# A minibinder against the loops of a bacterial deaminase/reductase

The surface this binder covers is made almost entirely of loops, where nonpolar side chains lie among serines, charged residues and exposed backbone. It belongs to diaminohydroxyphosphoribosylaminopyrimidine deaminase/5-amino-6-(5-phosphoribosylamino)uracil reductase from Actinomycetota, and the sequence shown may be a single domain of that enzyme.

Target sequence: MDLDPDRRWLREAIRASRSCLPSPTAYSVGAVIVDEHGRERSRGFSRDRDPVVHAEQSALLRLGGSGADLSRSTIYTSMEPCTVRRSAPRTCADLIIAARLRRVVLALPEPPLFARCLGIETLRNAGIEVVTIPDLGAEVEAINAALLAG

Starting binder, 93 residues: GIPELEDSQYNELASKIQKVVDLAKAGDKEYLRVIDEEMKALMVRILSPLVTEEQLKLKLEAADEVGEEMSYFVDNDFSAERILDYIVFDGPH

The two are predicted to dock like this:
Amino acid sequence: MDLDPDRRWLREAIRASRSCLPSPTAYSVGAVIVDEHGRERSRGFSRDRDPVVHAEQSALLRLGGSGADLSRSTIYTSMEPCTVRRSAPRTCADLIIAARLRRVVLALPEPPLFARCLGIETLRNAGIEVVTIPDLGAEVEAINAALLAG
Amino acid sequence: GIPELEDSQYNELASKIQKVVDLAKAGDKEYLRVIDEEMKALMVRILSPLVTEEQLKLKLEAADEVGEEMSYFVDNDFSAERILDYIVFDGPH
């Protein structure tokens, strides 16, 4: 039995990513937002509401976008939040910063398949705590094996 | 790793995507042929010296995804430039 709440919730984010419709061009990612009392506030997964939405974006949208106090909350995401998204006004890292989330916990730093993702660095520079639990990354790689294999 | 396009290269791609969008708005399935034959050929010519073979393959597949989901992009009024950004410049989705 794993008693670490961060590992438990990160596994929930990874499980959510299994609901993603397959994509030849996009990672399957899951995200869960949890408050300071250990209660889930929302979750999302890649492409869960339209063909282009990211997991973190979807989870944040379900909270109504404004007025939510997330300053003591943690977002658990199976993969490092993106910092490159020209087709949208804000990246997932930008959205997390704008939401003023306290912490980000992630399993897999983004592989350098497309471009170098600077999500961890960007979030830390904005004063957000970033925790990586890399031994859970193998499951994320397995879920995304077709995209990672080419 | 994200390609740096000259303005003329960007405009050439955007113009081709605009043709795709215009055909799709008219209900003319010719846009699928334009993607497969014209837009992808232009992408190969422009992007091959700028990205790896694996990266090019993924961008060509993103073009196919746009074709498959064209109603979403039209219904939400994506500009040709925004679709170009989605296909060529966006990081992992």
């Amino acid at each position: 039995m794993d008693l670490d709440p961060d590992r438990r919730w990160l596994r929930e984010a990874i499980r959510a990513s299994r609901s993603c419709l397959p994509s030849p061009t996009a990672y399957s990612v899951g995200a869960v937002i949890v408050d300071e009392h250990g209660r889930e506030r929302s979750r999302g997964f890649s492409r869960d509401r339209d063909p282009v939405v990211h997991a973190e974006q979807s989870a944040l949208l379900r909270l109504g976008g404004s007025g939510a106090d997330l300053s003591r909350s943690t977002i658990y995401t199976s993969m490092e939040p993106c910092t490159v998204r020209r087709s949208a006004p804000r990246t997932c890292a930008d959205l997390i910063i704008a939401a003023r989330l306290r912490r980000v916990v992630l399993a897999l730093p983004e592989p350098p398949l497309f471009a170098r993702c600077l999500g961890i660095e960007t979030l830390r520079n904005a004063g957000i705590e970033v925790v990586t639990i890399p031994d859970l990354g193998a499951e994320v790689e397995a879920i995304n094996a077709a995209l990672l294999a080419g | 790793g994200i390609p740096e396009l000259e303005d003329s290269q960007y405009n050439e791609l955007a113009s081709k995507i605009q043709k795709v969008v215009d055909l799709a708005k008219a209900g003319d399935k010719e846009y699928l042929r334009v993607i497969d034959e014209e837009m992808k050929a232009l992408m190969v010519r422009i992007l091959s010296p700028l990205v790896t073979e694996e990266q090019l393959k993924l961008k060509l597949e993103a073009a196919d995804e746009v074709g498959e989901e064209m109603s979403y992009f039209v219904d939400n009024d994506f500009s040709a430039e925004r679709i170009l950004d989605y296909i060529v410049f966006d990081g992992p989705h």

Every statement about binding rests on a prediction, and the structures too are computed rather than measured. Each mutant is compared with the parent, meaning the best design so far.

## Helix 4 and the tail beyond it

The binder's Tyr86, on helix 4, rests against target Val52 and Ser87: what happens with alanine in its place? Predicted binding is weaker. The mutant cannot be placed reliably on the target, but a methyl group probably leaves empty much of the space the ring fills.

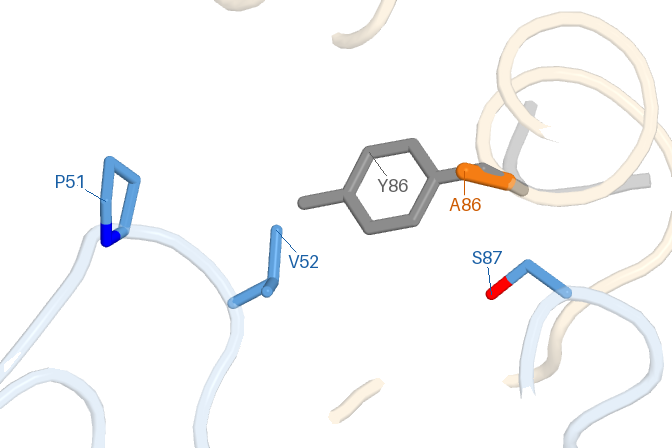
Alanine in place of Tyr86, with the old side chain in gray, the new one in orange, and target Pro51, Val52 and Ser87 in blue. Throughout, dashed lines are the polar contacts of just the one model drawn; the text counts only contacts that most of the models share.

Asp90, in the binder's tail, touches target Arg85 and hydrogen-bonds to target Ser87 and the backbone of Arg86 and Ser87. What does alanine in place of Asp90 do? It makes predicted binding far weaker. No dependable pose emerges, though alanine's side chain clearly cannot supply those hydrogen bonds.

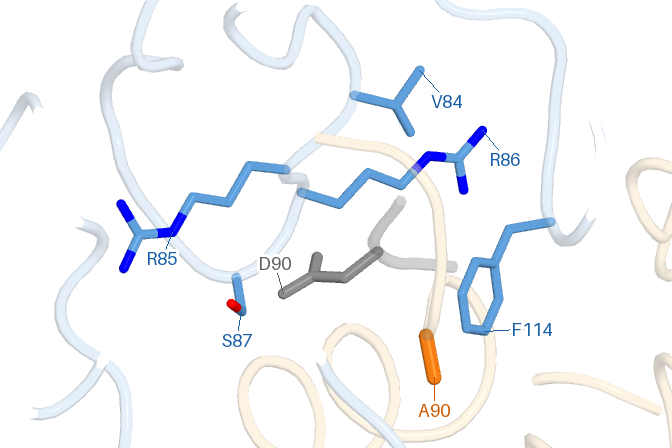
Alanine in place of Asp90, laid onto the parent's pose beside target Val84 through Ser87 and Phe114.

How does tryptophan in place of Asp90 fare against the same target loop? Again predicted binding is far weaker, and the pose is uncertain. With both a small and a large replacement failing, the site seems to depend on aspartate's particular hydrogen bonding.

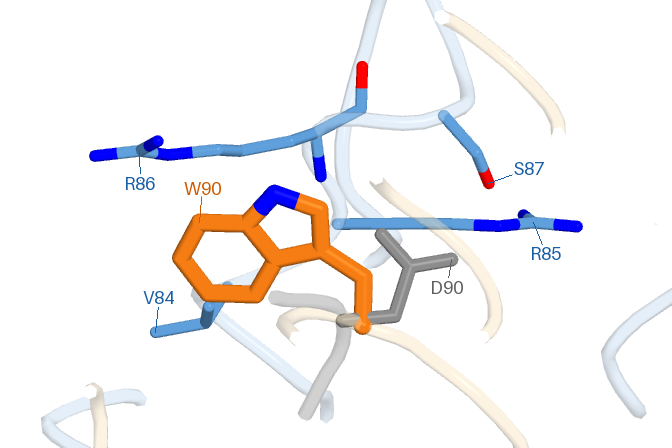
Tryptophan in place of Asp90, laid onto the parent's pose beside target Val84 through Ser87.

## Helix 3 and the target's Thr25 loop

What comes of phenylalanine in place of Glu61, a binder helix 3 residue that lies against target Pro24? The mutant has weaker predicted binding. Aromatic rings often stack well on proline, but this one may be too bulky for the spot; without a trustworthy pose, that remains a guess.

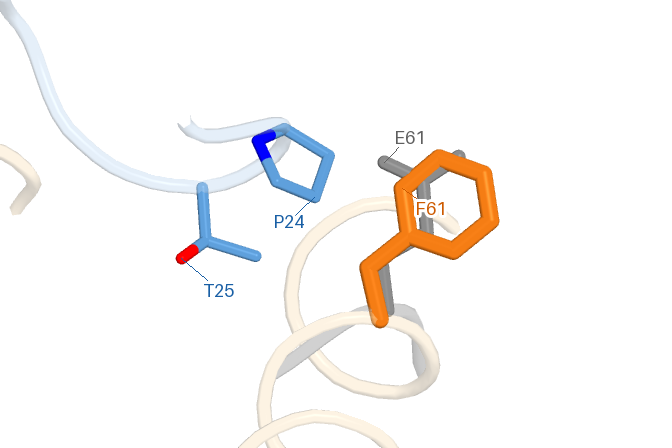
Phenylalanine in place of Glu61, near target Pro24 and Thr25.

Next door, the binder's Ala62 only grazes target Thr25. What about arginine in place of Ala62? Predicted binding is far stronger, and this mutant becomes the parent. Arg62 lies along target Thr25 and hydrogen-bonds to its backbone, suggesting that a long hydrogen-bond donor spans a gap that alanine cannot. Contacts gained elsewhere may also help: binder Ile2 meets target Phe114, while target Tyr27 gains a backbone hydrogen bond with binder Pro92 and contact with binder His93.

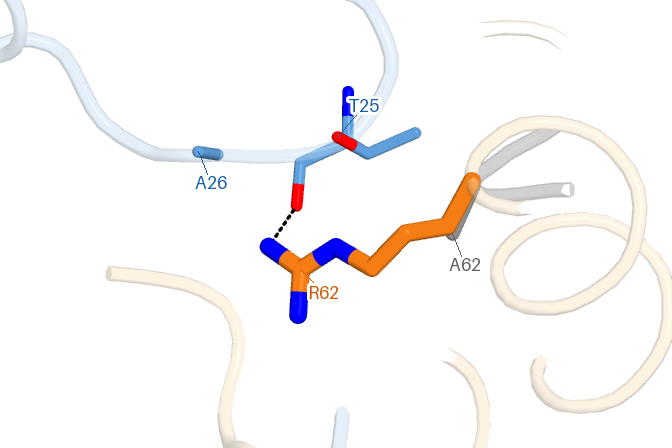
Arginine in place of Ala62, near target Thr25 and Ala26.

## Around the target's Arg86 and Ser87

Binder Asp90 still hydrogen-bonds to the backbone of target Arg86 and Ser87. What follows from glutamate in place of Asp90? The result is far weaker predicted binding. Glu90 forms a salt bridge with target Arg85 and keeps a hydrogen bond to Ser87, but loses the bonds to the backbone; binder Gly91 also loses its backbone bond to target Val84. The extra carbon probably carries the acid out of position, so charge alone appears insufficient.

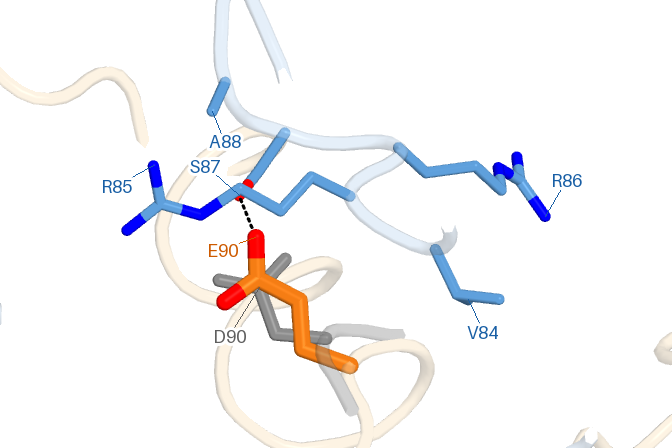
Glutamate in place of Asp90, beside target Val84 through Ala88.

The binder's Phe78 sits in a loop and makes no consistent contact with the target. How does tryptophan in place of Phe78 do? Predicted binding is stronger, and the mutation joins Arg62 in the parent. Trp78 settles against target Val52 and Ser87. Its larger ring system likely reaches surface that phenylalanine falls short of, extending the aromatic cluster around that valine.

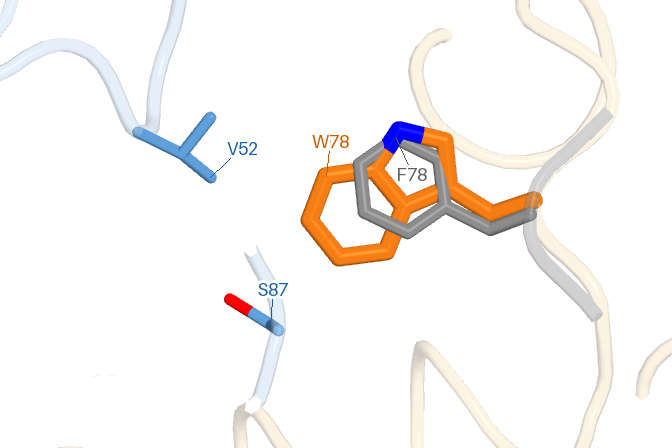
Tryptophan in place of Phe78, with target Val52 and Ser87.

On binder helix 4, Phe89 leans on target Arg86: what does tyrosine in its place change? Predicted binding stays about the same, so the parent is kept. The new ring still meets target Arg86, which gains a salt bridge with binder Glu4, while binder Ile2 loses touch with target Val84 and Phe114. The ring seems to do the same job with or without a hydroxyl.

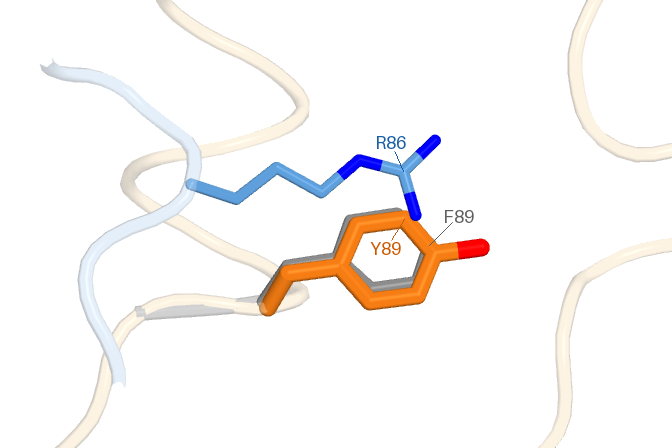
Tyrosine in place of Phe89, with target Arg86.

## The target's Leu113 loop, Met79 pocket and Pro24 edge

In the parent, Gln55 on helix 3 only brushes target Leu113 and Phe114. What is the effect of alanine in place of Gln55? There is little change in predicted binding, and the mutation is not kept. Ala55 has no lasting target contact, and the glutamine presumably contributes little.

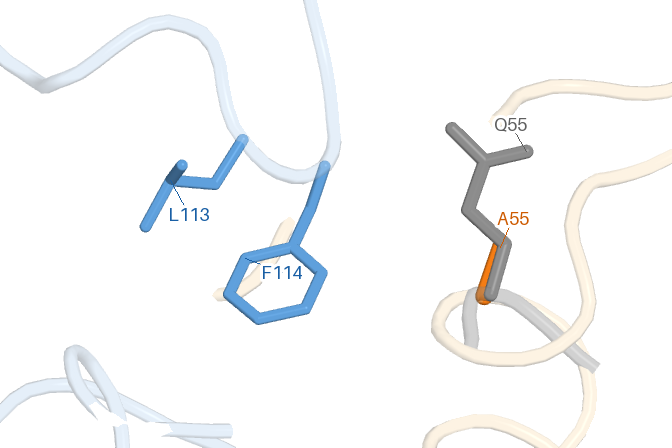
Alanine in place of Gln55, near target Leu113 and Phe114.

His93, the binder's C-terminal residue, nestles among target Tyr27, His54, Met79, Cys82 and Glu110, hydrogen-bonding to the glutamate. What happens with lysine in place of His93? Predicted binding is about level with the parent's, and histidine stays. Lys93 touches target Val29, His54, Met79 and Cys82, forms a salt bridge with Glu56 and hydrogen-bonds to the backbone of Glu80. These new partners may offset the ones it gives up.

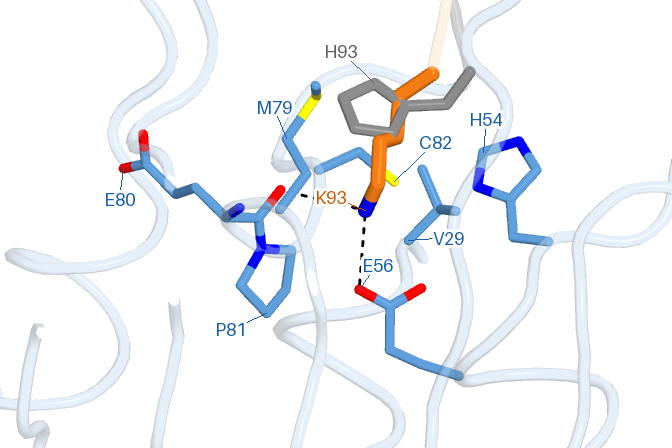
Lysine in place of His93, among target Val29, His54, Glu56, Met79, Glu80 and Cys82.

What about glycine in place of Glu61, the binder residue resting on target Pro24? Predicted binding hardly moves, and the parent stands. Gly61 only skims target Thr25, and binder Arg62 loses a hydrogen bond to that threonine. Taken with the phenylalanine mutant, made from an earlier parent, this suggests that the position tolerates losing its side chain better than gaining a ring.

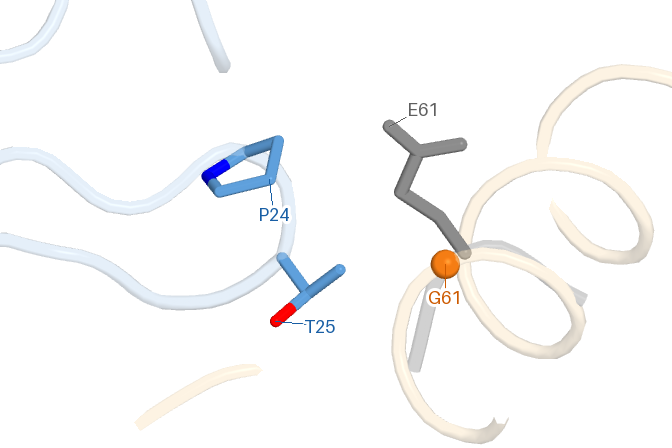
Glycine in place of Glu61, near target Pro24 and Thr25.

## The target's Asp50 to Val52 patch

Tyr72, on binder helix 3, covers target Asp50, Pro51 and Val52. How does glutamate in place of Tyr72 fare? Predicted binding becomes far weaker. Glu72 keeps its packing only with target Pro51 and brings a negative charge close to Asp50. Lost nonpolar contact and repulsion probably both contribute.

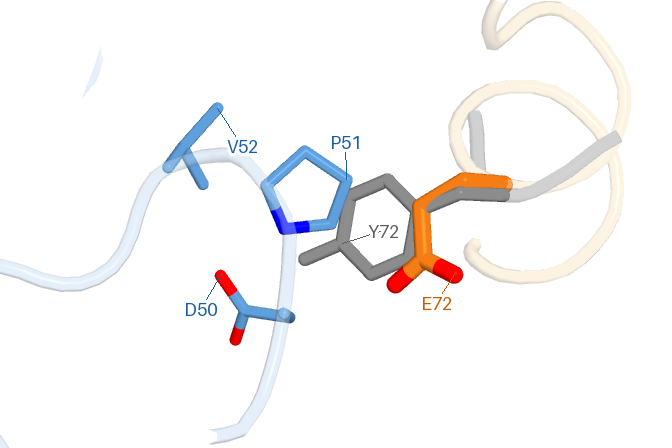
Glutamate in place of Tyr72, with target Asp50, Pro51 and Val52.

And arginine in place of Tyr72, over the same patch? This mutant also shows far weaker predicted binding. Arg72 touches only target Pro51 and makes no salt bridge with Asp50. Since either charge does badly, loss of the ring is the likely common cause.

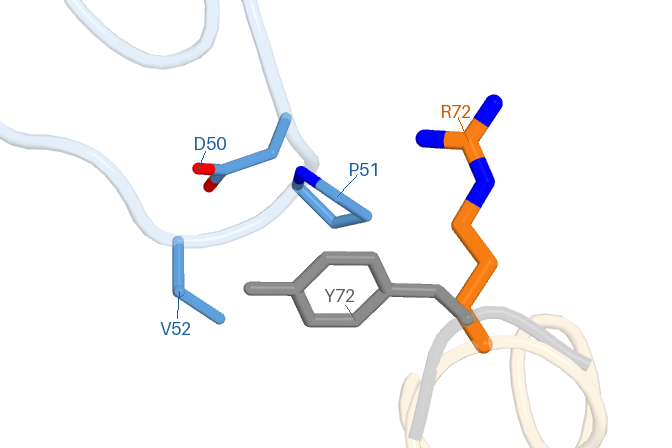
Arginine in place of Tyr72, with target Asp50, Pro51 and Val52.

## Helix 4 beside the target's Ser87

The binder's Arg82 lies against target Ser87 and hydrogen-bonds to its backbone. What does glutamine in place of Arg82 do? It leaves predicted binding far weaker. Gln82 scarcely reaches the serine, and binder Glu65 loses a hydrogen bond to target Ser23 and its packing with Thr25. Glutamine can donate hydrogen bonds but seems too short to do so here.

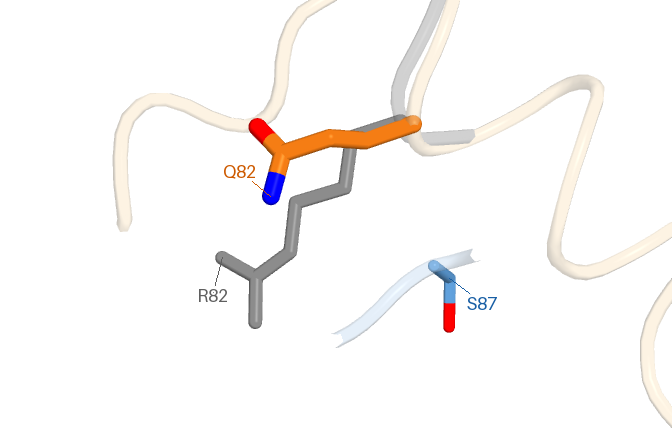
Glutamine in place of Arg82, with target Ser87.

How does tyrosine in place of Arg82 behave at that same serine? Predicted binding is far weaker here too. The modelled complex is too uncertain to read contacts from, but a rigid ring may be unable to follow arginine's path to the target backbone.

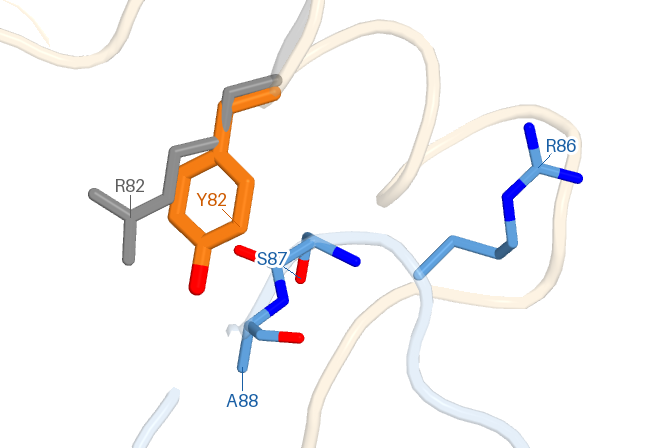
Tyrosine in place of Arg82, laid onto the parent's pose beside target Arg86, Ser87 and Ala88.

## The target's Met79 pocket and Pro51 loop

What comes of asparagine in place of His93, the binder residue tucked beside target Met79 and bonded to Glu110? Predicted binding is essentially unchanged, and the parent is retained. Asn93 touches target Tyr27, Cys82 and Glu110 and hydrogen-bonds to Glu110, to the backbone of Glu80 and, through its own backbone, to His54. As with lysine, the pocket appears to offer alternative polar partners.

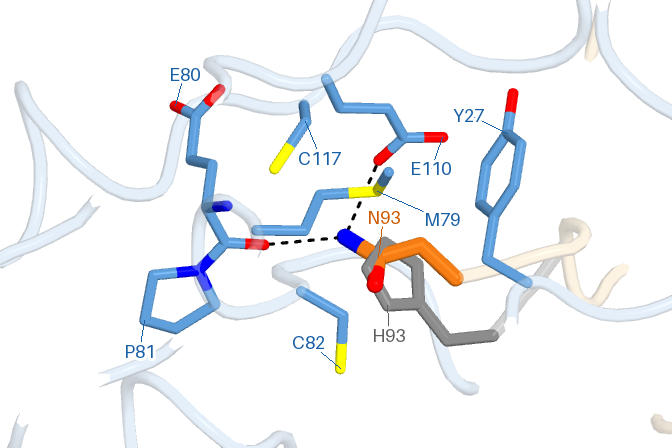
Asparagine in place of His93, among target Tyr27, Met79, Glu80, Cys82 and Glu110.

What happens with phenylalanine in place of Tyr72, the binder ring over target Asp50, Pro51 and Val52? Predicted binding remains much the same, and tyrosine stays. Phe72 covers the same residues. Set beside the glutamate and arginine mutants, this implies that the ring matters and the hydroxyl is dispensable.

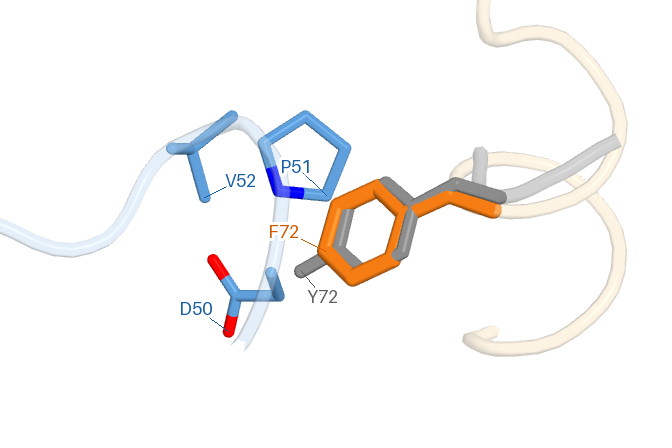
Phenylalanine in place of Tyr72, with target Asp50, Pro51 and Val52.

## The whole interface

The best design carries arginine in place of Ala62 and tryptophan in place of Phe78. Its predicted binding is far stronger than the starting binder's, and its interface is modelled with confidence.

Final binder: GIPELEDSQYNELASKIQKVVDLAKAGDKEYLRVIDEEMKALMVRILSPLVTEEQLKLKLERADEVGEEMSYFVDNDWSAERILDYIVFDGPH

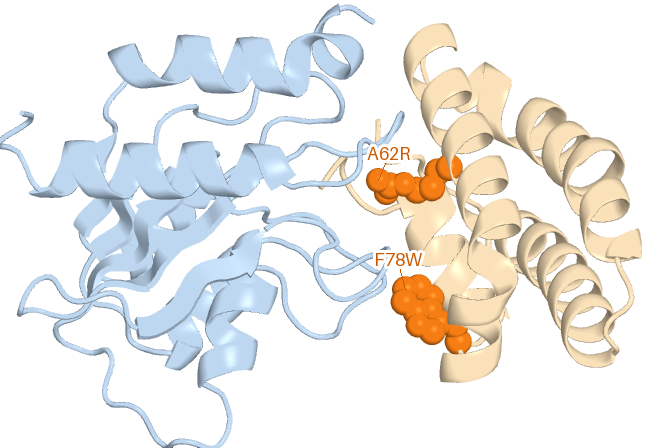
The final complex, with the target in pale blue, the binder in pale orange, and binder Arg62 and Trp78 as orange spheres.

The predictions favor side chains of the right length to hydrogen-bond with the target's loop backbone. On the binder, that means arginine at 62 for target Thr25, arginine at 82 for target Ser87, and aspartate at 90 for target Arg86 and Ser87. They also favor aromatic cover around target Val52, supplied by tyrosine or phenylalanine at binder position 72, tryptophan at 78 and tyrosine at 86.

Binder positions 55, 89 and 93 accept the replacements tried with little change in predicted binding, and 61 accepts glycine. The predictions argue against phenylalanine at 61, a charged residue at 72, alanine at 86, and replacing Arg82 or Asp90, even with a change as mild as aspartate to glutamate.